Substitutions in a nanobody against NrdR

The target was the transcriptional repressor NrdR from Chromobacterium violaceum: MKCAFCGNPDTQVIDSRVSEDGSSIRRRRRCPACDKRFTTFETADVRMPQVVKTAGHRSEFDIEKVRTSFLRALHKRPVSTTLVDEAIDRICHKLLQLGEREVSSRQIGEMVMNELARLDKVAYVRFASVYRSFQDISEFTDAIKEIQKSSH

The starting binder was a nanobody of 124 residues: QVQLQESGGGLVQPGGSLRLSCAASGFTFSRYDMSWVRQAPGEGREWVSDIDALFEQTFYADSVKGRFTIARDNVKNTLYLLMDSLKSDDTAVYYCARQVWSEKRGEAVHEVHWGQGTQVTVSS

Computed backbone of the complex, before any changes:
């Protein structure tokens, strides 16, 4: 890494510490050319997938819209906000583990359904009443695109 | 059933604003994705914006991004389009639409229910 003071390209790491939550690395560096020291931080560069509709329309992933959907399903249900936060963190983790640039609302909806099934059966049924309107959307999406191509 | 009634169109100067409304009845509004589509004179229909039912995620055509805002009120069963910074190219009939994809006998079926449309005219 380049020295912040003299521009020497080859600085040396003299100390590394992982943050308490494990998500970042603090490094202390020394420049052998000017003998100055400085600190750098390393974090993961992760990006959430885009949300894609059947027609190919795209939008940025918005975790607060997912949270709002949870809170609506859980309205007046005995489920803590801590449990909701943990469920949302698991969904975000799963989305990142897929490694895909794109995700459908149906795929996100499946993840929400799985979490609600563990949290509260009434909330699960409330959410499922909307979710079922998108039954088998991935297969349906492929069929629609093929039909649209043939019509043109 | 399904009834969609648009309102709020009119004549406006360039740079002006309008708010379109679409009153929905004959179906459970909160369960359906909704769209705005427009048609300029002598043109085909052009998609403007979507809002989904599941997460209320919003989607915009590049031509209207940053100027138009789609919203829904599931209590009043009403879809909205707030149009700002209007241009002459925005002159069109604006339609509220409910788009449904389903499967029948293993085949994909696409149904679109249209409103009557509301005229928006942007003139200098």
């Amino acid at each position: 890494m380049k020295c912040a003071f003299c521009g020497n390209p080859d600085t040396q790491v003299i100390d590394s510490r992982v943050s308490e939550d494990g998500s970042s690395i603090r490094r202390r560096r020394r420049c052998p050319a000017c003998d100055k020291r400085f600190t750098t931080f390393e974090t993961a560069d992760v990006r959430m997938p885009q949300v894609v509709k059947t027609a190919g329309h795209r939008s940025e992933f918005d975790i607060e819209k997912v949270r709002t959907s949870f809170l609506r399903a859980l309205h007046k249900r005995p489920v803590s906000t801590t449990l909701v936060d943990e469920a949302i963190d698991r969904i975000c983790h799963k989305l990142l583990q897929l490694g895909e640039r794109e995700v459908s609302s149906r795929q996100i909806g499946e993840m929400v359904m799985n979490e609600l099934a563990r949290l509260d059966k009434v909330a699960y049924v409330r959410f499922a009443s909307v979710y079922r309107s998108f039954q088998d959307i991935s297969e349906f999406t492929d069929a629609i695109k093929e039909i649209q191509k043939s019509s043109h | 059933q399904v009834q969609l009634q648009e309102s709020g169109g009119g004549l406006v100067q360039p740079g002006g604003s309008l708010r379109l409304s679409c009153a929905a009845s004959g179906f459970t509004f909160s369960r359906y994705d909704m769209s705005w589509v427009r048609q300029a004179p002598g043109e085909g229909r052009e998609w403007v914006s979507d809002i989904d039912a599941l997460f209320e995620q919003t989607f915009y055509a590049d031509s209207v991004k940053g100027r138009f805002t789609i919203a829904r009120d599931n209590v009043k069963n009403t879809l909205y389009l707030l149009m700002d910074s209007l241009k002459s190219d925005d002159t069109a009939v604006y339609y509220c639409a409910r788009q449904v994809w389903s499967e029948k006998r293993g085949e994909a079926v696409h149904e679109v229910h249209w409103g009557q449309g509301t005229q928006v005219t942007v003139s200098s």

The site had a helical part and a strand part. In the binder's CDR2 loop, L54 and F55 lay against target helices bearing V66, I108, V112, F127, V130 and Y131. Binder F59 covered the strands around target V51, K53 and H57, while binder D33 formed a salt bridge with target K53. Numbering is sequential along each chain and follows no antibody scheme. All structures and binding outcomes here were predicted, and none was measured.

Against the starting design, E56Q+Q57W was predicted to give a better binder. In CDR2, Q56 kept its backbone hydrogen bond to target K65 but gave up the salt bridge to target R72. Binder Q57 had hydrogen-bonded to target S59 and E60, whereas tryptophan lay against target V51, F61, D62, K65, V66, S105 and I108 and hydrogen-bonded to S105. Filling this partly hydrophobic hollow plausibly outweighed the lost charge pair, though neither substitution was tested alone. Both were carried forward.

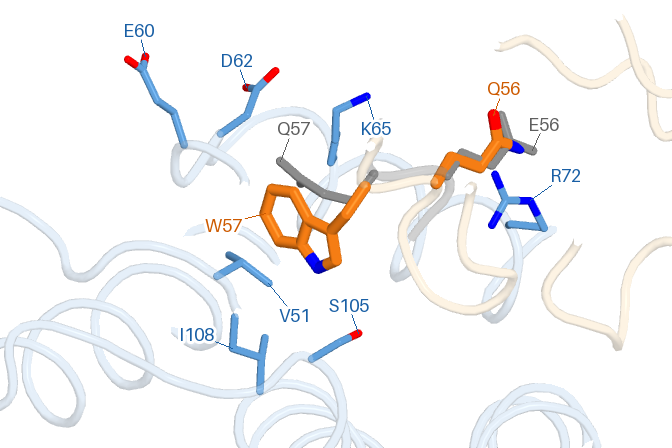
E56Q+Q57W near target V51, K65, R72, S105 and I108, with old side chains gray, new ones orange and target residues blue. Throughout, dashed lines are the polar contacts of just the one model drawn; the text counts only contacts that most of the models share.

The L54F+W57F mutant, modelled with the target, seemed a weaker binder than the best design so far. Binder F54 still met target F127, V130 and Y131, but its backbone hydrogen bond moved from target S69 to R72. Binder F57, smaller than tryptophan and lacking its NH, lost target V66 and S105. The pose shifted and binder F55 left target F127, suggesting a poorer fit of the whole loop.

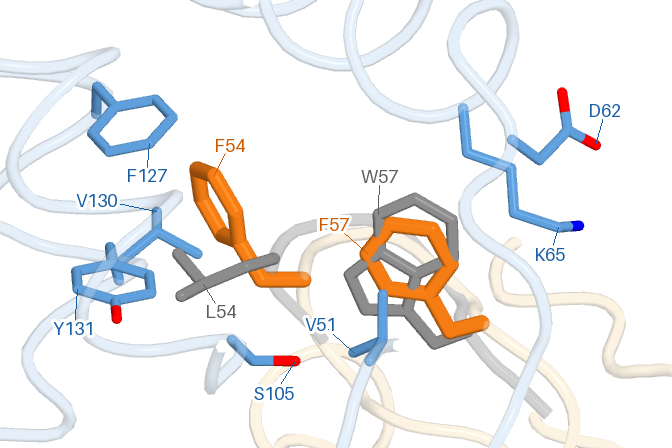
L54F+W57F with target V51, K65, S105, F127, V130 and Y131.

Per the model, D52L+S102F probably lowered affinity sharply. Binder D52 in CDR2 had hydrogen-bonded to target S105, which a leucine side chain cannot do, and S102 in CDR3 had made no lasting contact. The mutant could not be placed reliably, so blaming the lost polar group remained an inference.

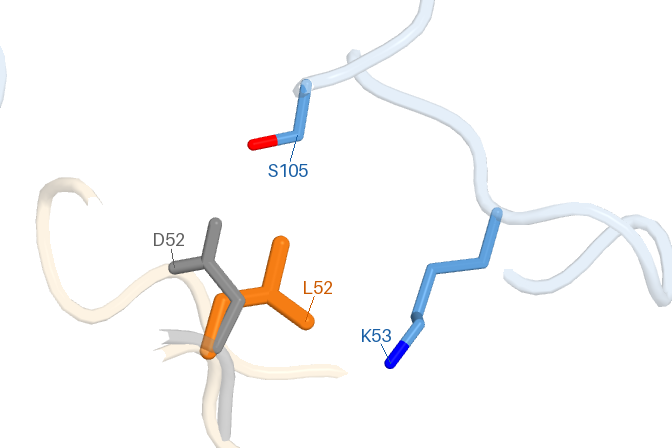
D52L laid onto the earlier design's pose, beside target K53 and S105.

The A53G+F59L mutant was dropped, with far worse predicted binding. In CDR2, A53 had only grazed target R72 and V130, but F59 had spread over target V51, V52, K53, H57, R58 and S59. No trustworthy complex emerged. Leucine may have covered the strands less well than a flat ring, and glycine may have loosened the loop.

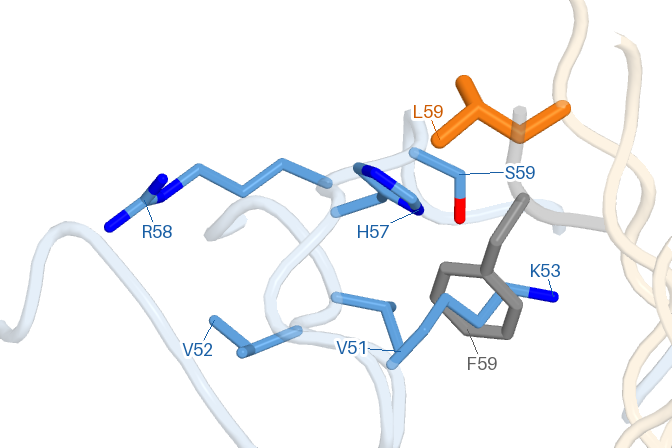
F59L with target V51, V52, K53, H57, R58 and S59.

With R31T+D50G, the binder was expected to bind about equally well. Position 31 in CDR1 stayed peripheral, brushing target S133 instead of S129. Glycine at 50 in CDR2 removed a salt bridge to target K53 and a hydrogen bond to target H57. The contacts did not explain why this cost so little, and the pair was not kept.

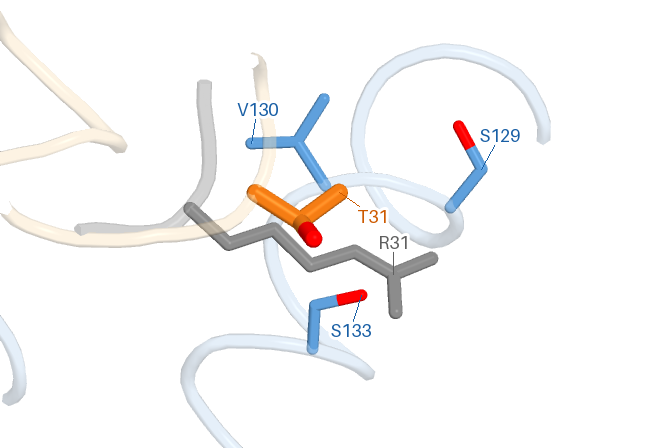
R31T near target S129, V130 and S133.

Against the best design so far, Q56D+W57V was predicted to leave a poorer binder. Binder D56 restored a salt bridge to target R72, but V57 retained only target V51 from the tryptophan's broad footprint. The charge pair apparently could not make up for emptying the hollow.

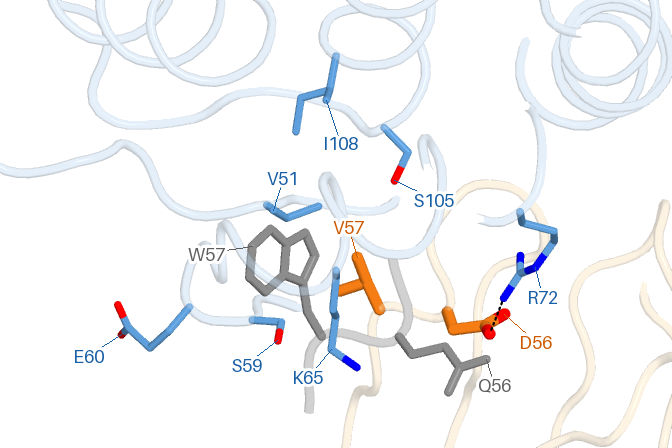
Q56D+W57V with target V51, K65, R72, S105 and I108.

Modelled in complex, D33F+L54Y seemed a much weaker binder. It removed the CDR1 carboxylate that paired with target K53, and introduced a larger, hydroxyl-bearing ring where binder L54 had fitted against target F127, V130 and Y131. Either could have done harm, and the predicted placement was too uncertain to show new contacts.

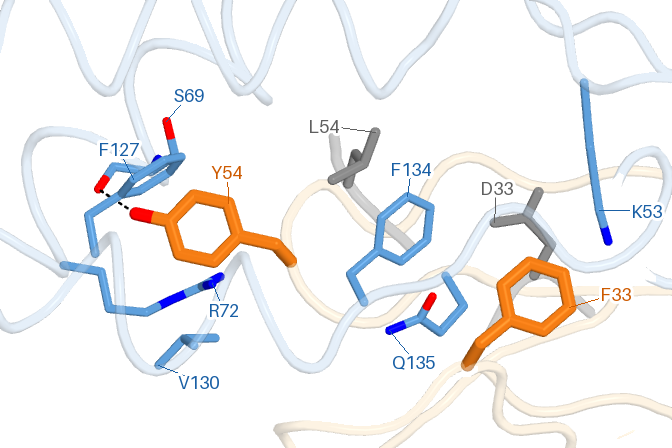
D33F+L54Y with target K53, S69, F127, V130 and F134.

According to the model, F55M+V112Y probably raised affinity. Binder M55 kept the phenylalanine's contacts with target V66, S69, I108, V112 and F127, losing only G109. The binder's own residue 112, in CDR3, had no persistent contact before or after. The pose shifted: binder A53 reached target F134 and binder Q99 hydrogen-bonded to target K53, while binder D52 and W57 lost their hydrogen bonds to target S105. A flexible methionine may have let the loop settle differently, although an indirect effect of the tyrosine was also possible. Both substitutions joined the best design so far.

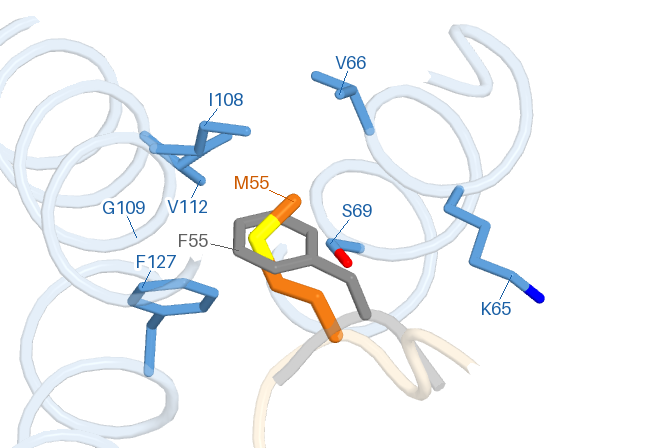
F55M among target V66, S69, I108, G109, V112 and F127.

The Y32S+M55F mutant was set aside, as its computed binding was worse. Serine in CDR1 lost the contact that Y32 had made with target F134. Binder F55 regained target G109, and the hydrogen bond from binder D52 to target S105 returned, but these apparently did not offset losing the tyrosine, the methionine or both.

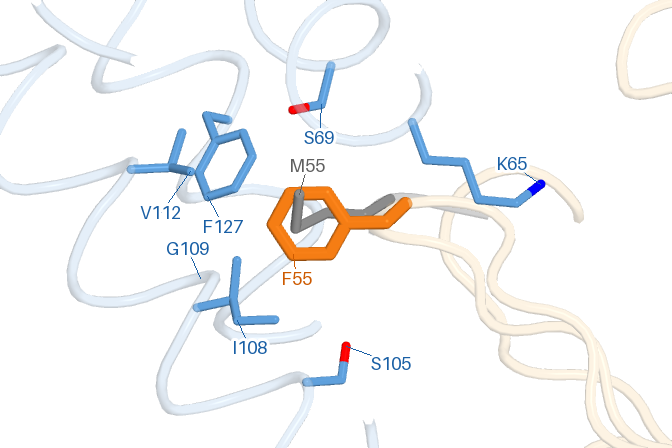
M55F with target S69, S105, I108, G109, V112 and F127.

With D33E+M55N, the binder was expected to bind far worse. No dependable pose was found. Glutamate kept the charge that paired with target K53 but lengthened its reach, while asparagine offered a polar amide to target V66, I108, V112 and F127. That mismatch with a hydrophobic pocket seemed the likelier cause, though it was not isolated.

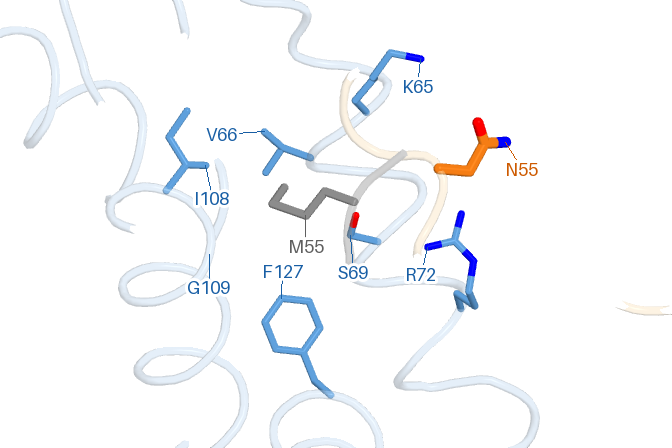
M55N laid onto the earlier design's pose, with target V66, S69, I108 and F127.

Against the best design so far, M55D+F59G was predicted to make a far poorer binder. The model could not settle on a complex. Aspartate would have buried a charge in the methionine's hydrophobic pocket, and glycine removed the ring covering the target strands, so both parts of the site probably suffered.

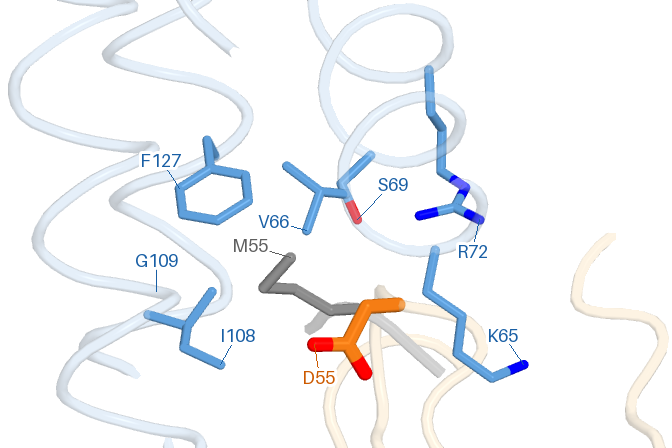
M55D laid onto the earlier design's pose, with target V66, R72, I108 and F127.

The modelled D50N+Q56M mutant appeared to bind much more weakly. Binder N50 still touched target K53 but lost the salt bridge to it and the hydrogen bond to target H57. Binder M56 kept its backbone bond to target K65. The pose moved, parting binder A53 from target F134 and breaking the bond from binder Q99 to target K53. Since glycine had been tolerated at 50, lost charge alone was an unconvincing explanation; the amide or the methionine may have disturbed the fit.

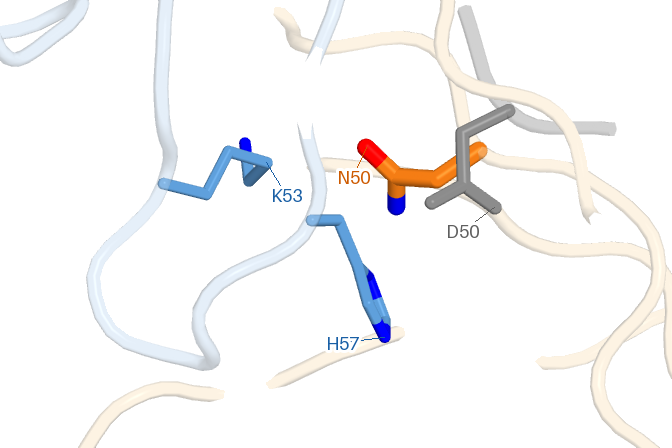
D50N beside target K53 and H57.

Per the model, R31S+D52I probably cut affinity severely. Binder R31 had only skimmed target S133 and F134, and binder D52 by then barely reached target S105. These light contacts did not explain the loss, and the mutant had no reliable placement. Together with D52L, it suggested that a branched hydrophobic residue suited position 52 badly.

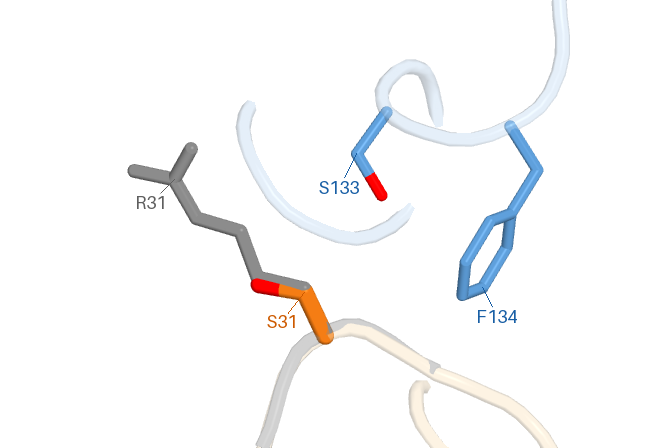
R31S laid onto the earlier design's pose, near target S133 and F134.

The M55F+W101Y mutant was discarded for worse predicted binding. Binder F55 again added target G109, and binder D52 again bonded to target S105. In CDR3, tyrosine lost the faint contact of W101 with target F134. This second setback with phenylalanine pointed toward methionine at 55, although each reversal had come with another substitution.

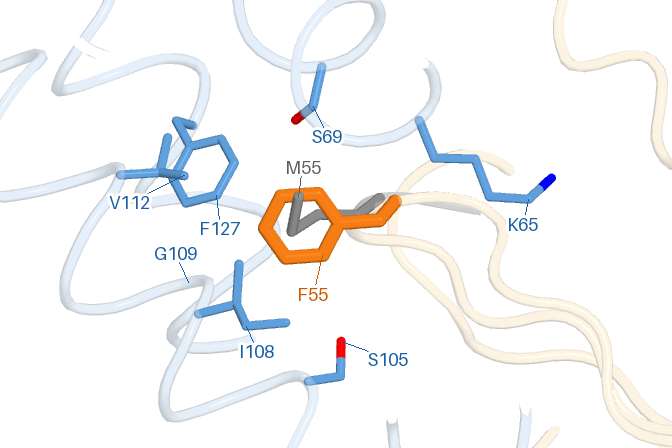
M55F among target S69, S105, I108, G109, V112 and F127.

With Y32L+A53V, the binder was expected to bind much worse. Binder Y32 and A53 had both rested on target F134. Afterward L32 had no stable contact, V53 only brushed target V130 and F134, and binder Q99 lost its hydrogen bond to target K53. An aromatic ring beside a small methyl group may have fitted this edge of the site better than two branched side chains.

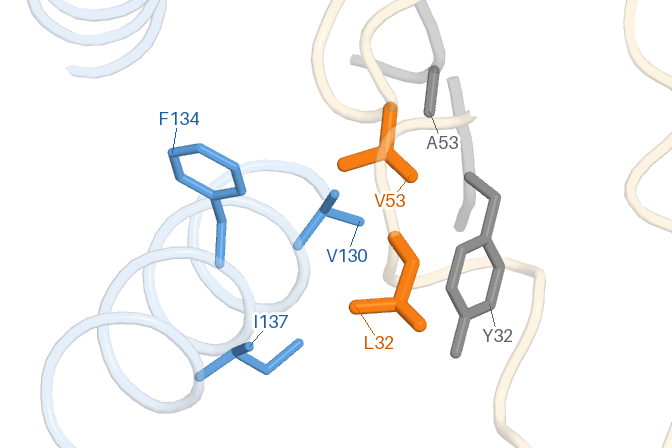
Y32L+A53V with target V130, F134 and I137.

Against the best design so far, W101E+E107K was predicted to give a better binder, and both substitutions were kept. Binder W101 had grazed target F134, but neither new CDR3 residue held a contact with the target. The differences appeared in CDR2: D52 bonded to target S105, L54 reached target G109, and the M55 backbone bonded to target S69. Meanwhile, binder Q56 and T58 lost backbone bonds to target K65 and S59, respectively. The benefit was presumably indirect, and the contacts did not reveal its cause.

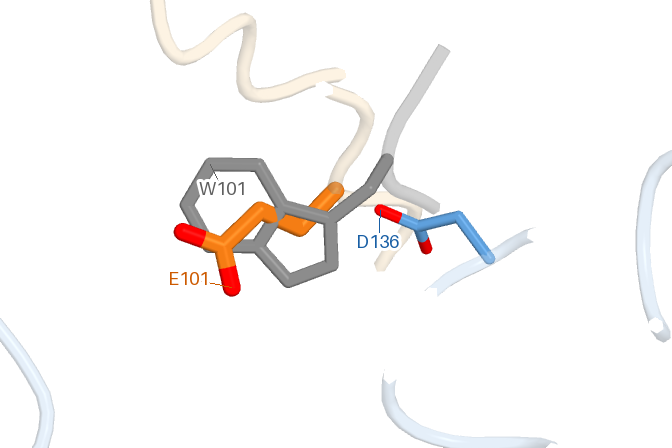
W101E near target D136, with the old binder laid onto the new pose.

The best design overall carried F55M+E56Q+Q57W+W101E+E107K+V112Y. It had a confidently modelled interface and was predicted to bind far better than the start. Its sequence was: QVQLQESGGGLVQPGGSLRLSCAASGFTFSRYDMSWVRQAPGEGREWVSDIDALMQWTFYADSVKGRFTIARDNVKNTLYLLMDSLKSDDTAVYYCARQVESEKRGKAVHEYHWGQGTQVTVSS

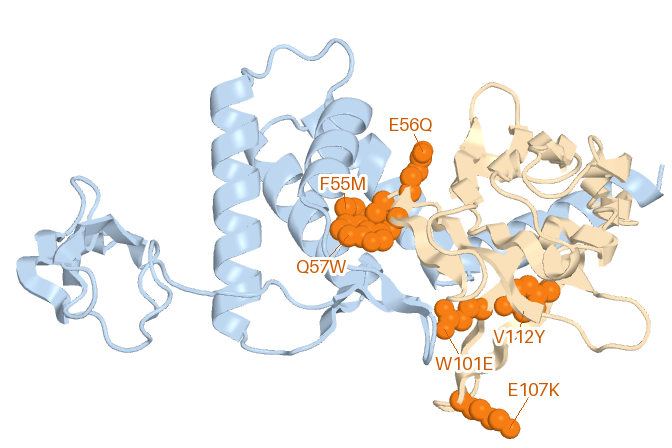
The whole final complex, with the target pale blue, the binder pale orange and side chains that differ from the start as orange spheres.

The predictions favored an interface carried by hydrophobic CDR2 side chains: leucine at 54 against target F127, V130 and Y131, flexible methionine at 55 against target I108, V112 and F127, bulky tryptophan at 57 between target V51, F61 and I108, and phenylalanine at 59 across the strands. Around these, they favored binder D33 and Q99 as polar partners for target K53, aspartate at 52 near target S105, and keeping aromatic Y32 and small A53 in the binder. A salt bridge from binder 56 to target R72 appeared dispensable, as did the side chain at 50 in one mutant. The retained CDR3 substitutions made no steady contacts of their own.

The predictions disfavored polar or charged residues at binder 55, smaller side chains at 57 or 59, aromatic rings at 54, and branched hydrophobic residues at 52 or 53. Because every mutant paired two substitutions, each single-position preference remained an inference.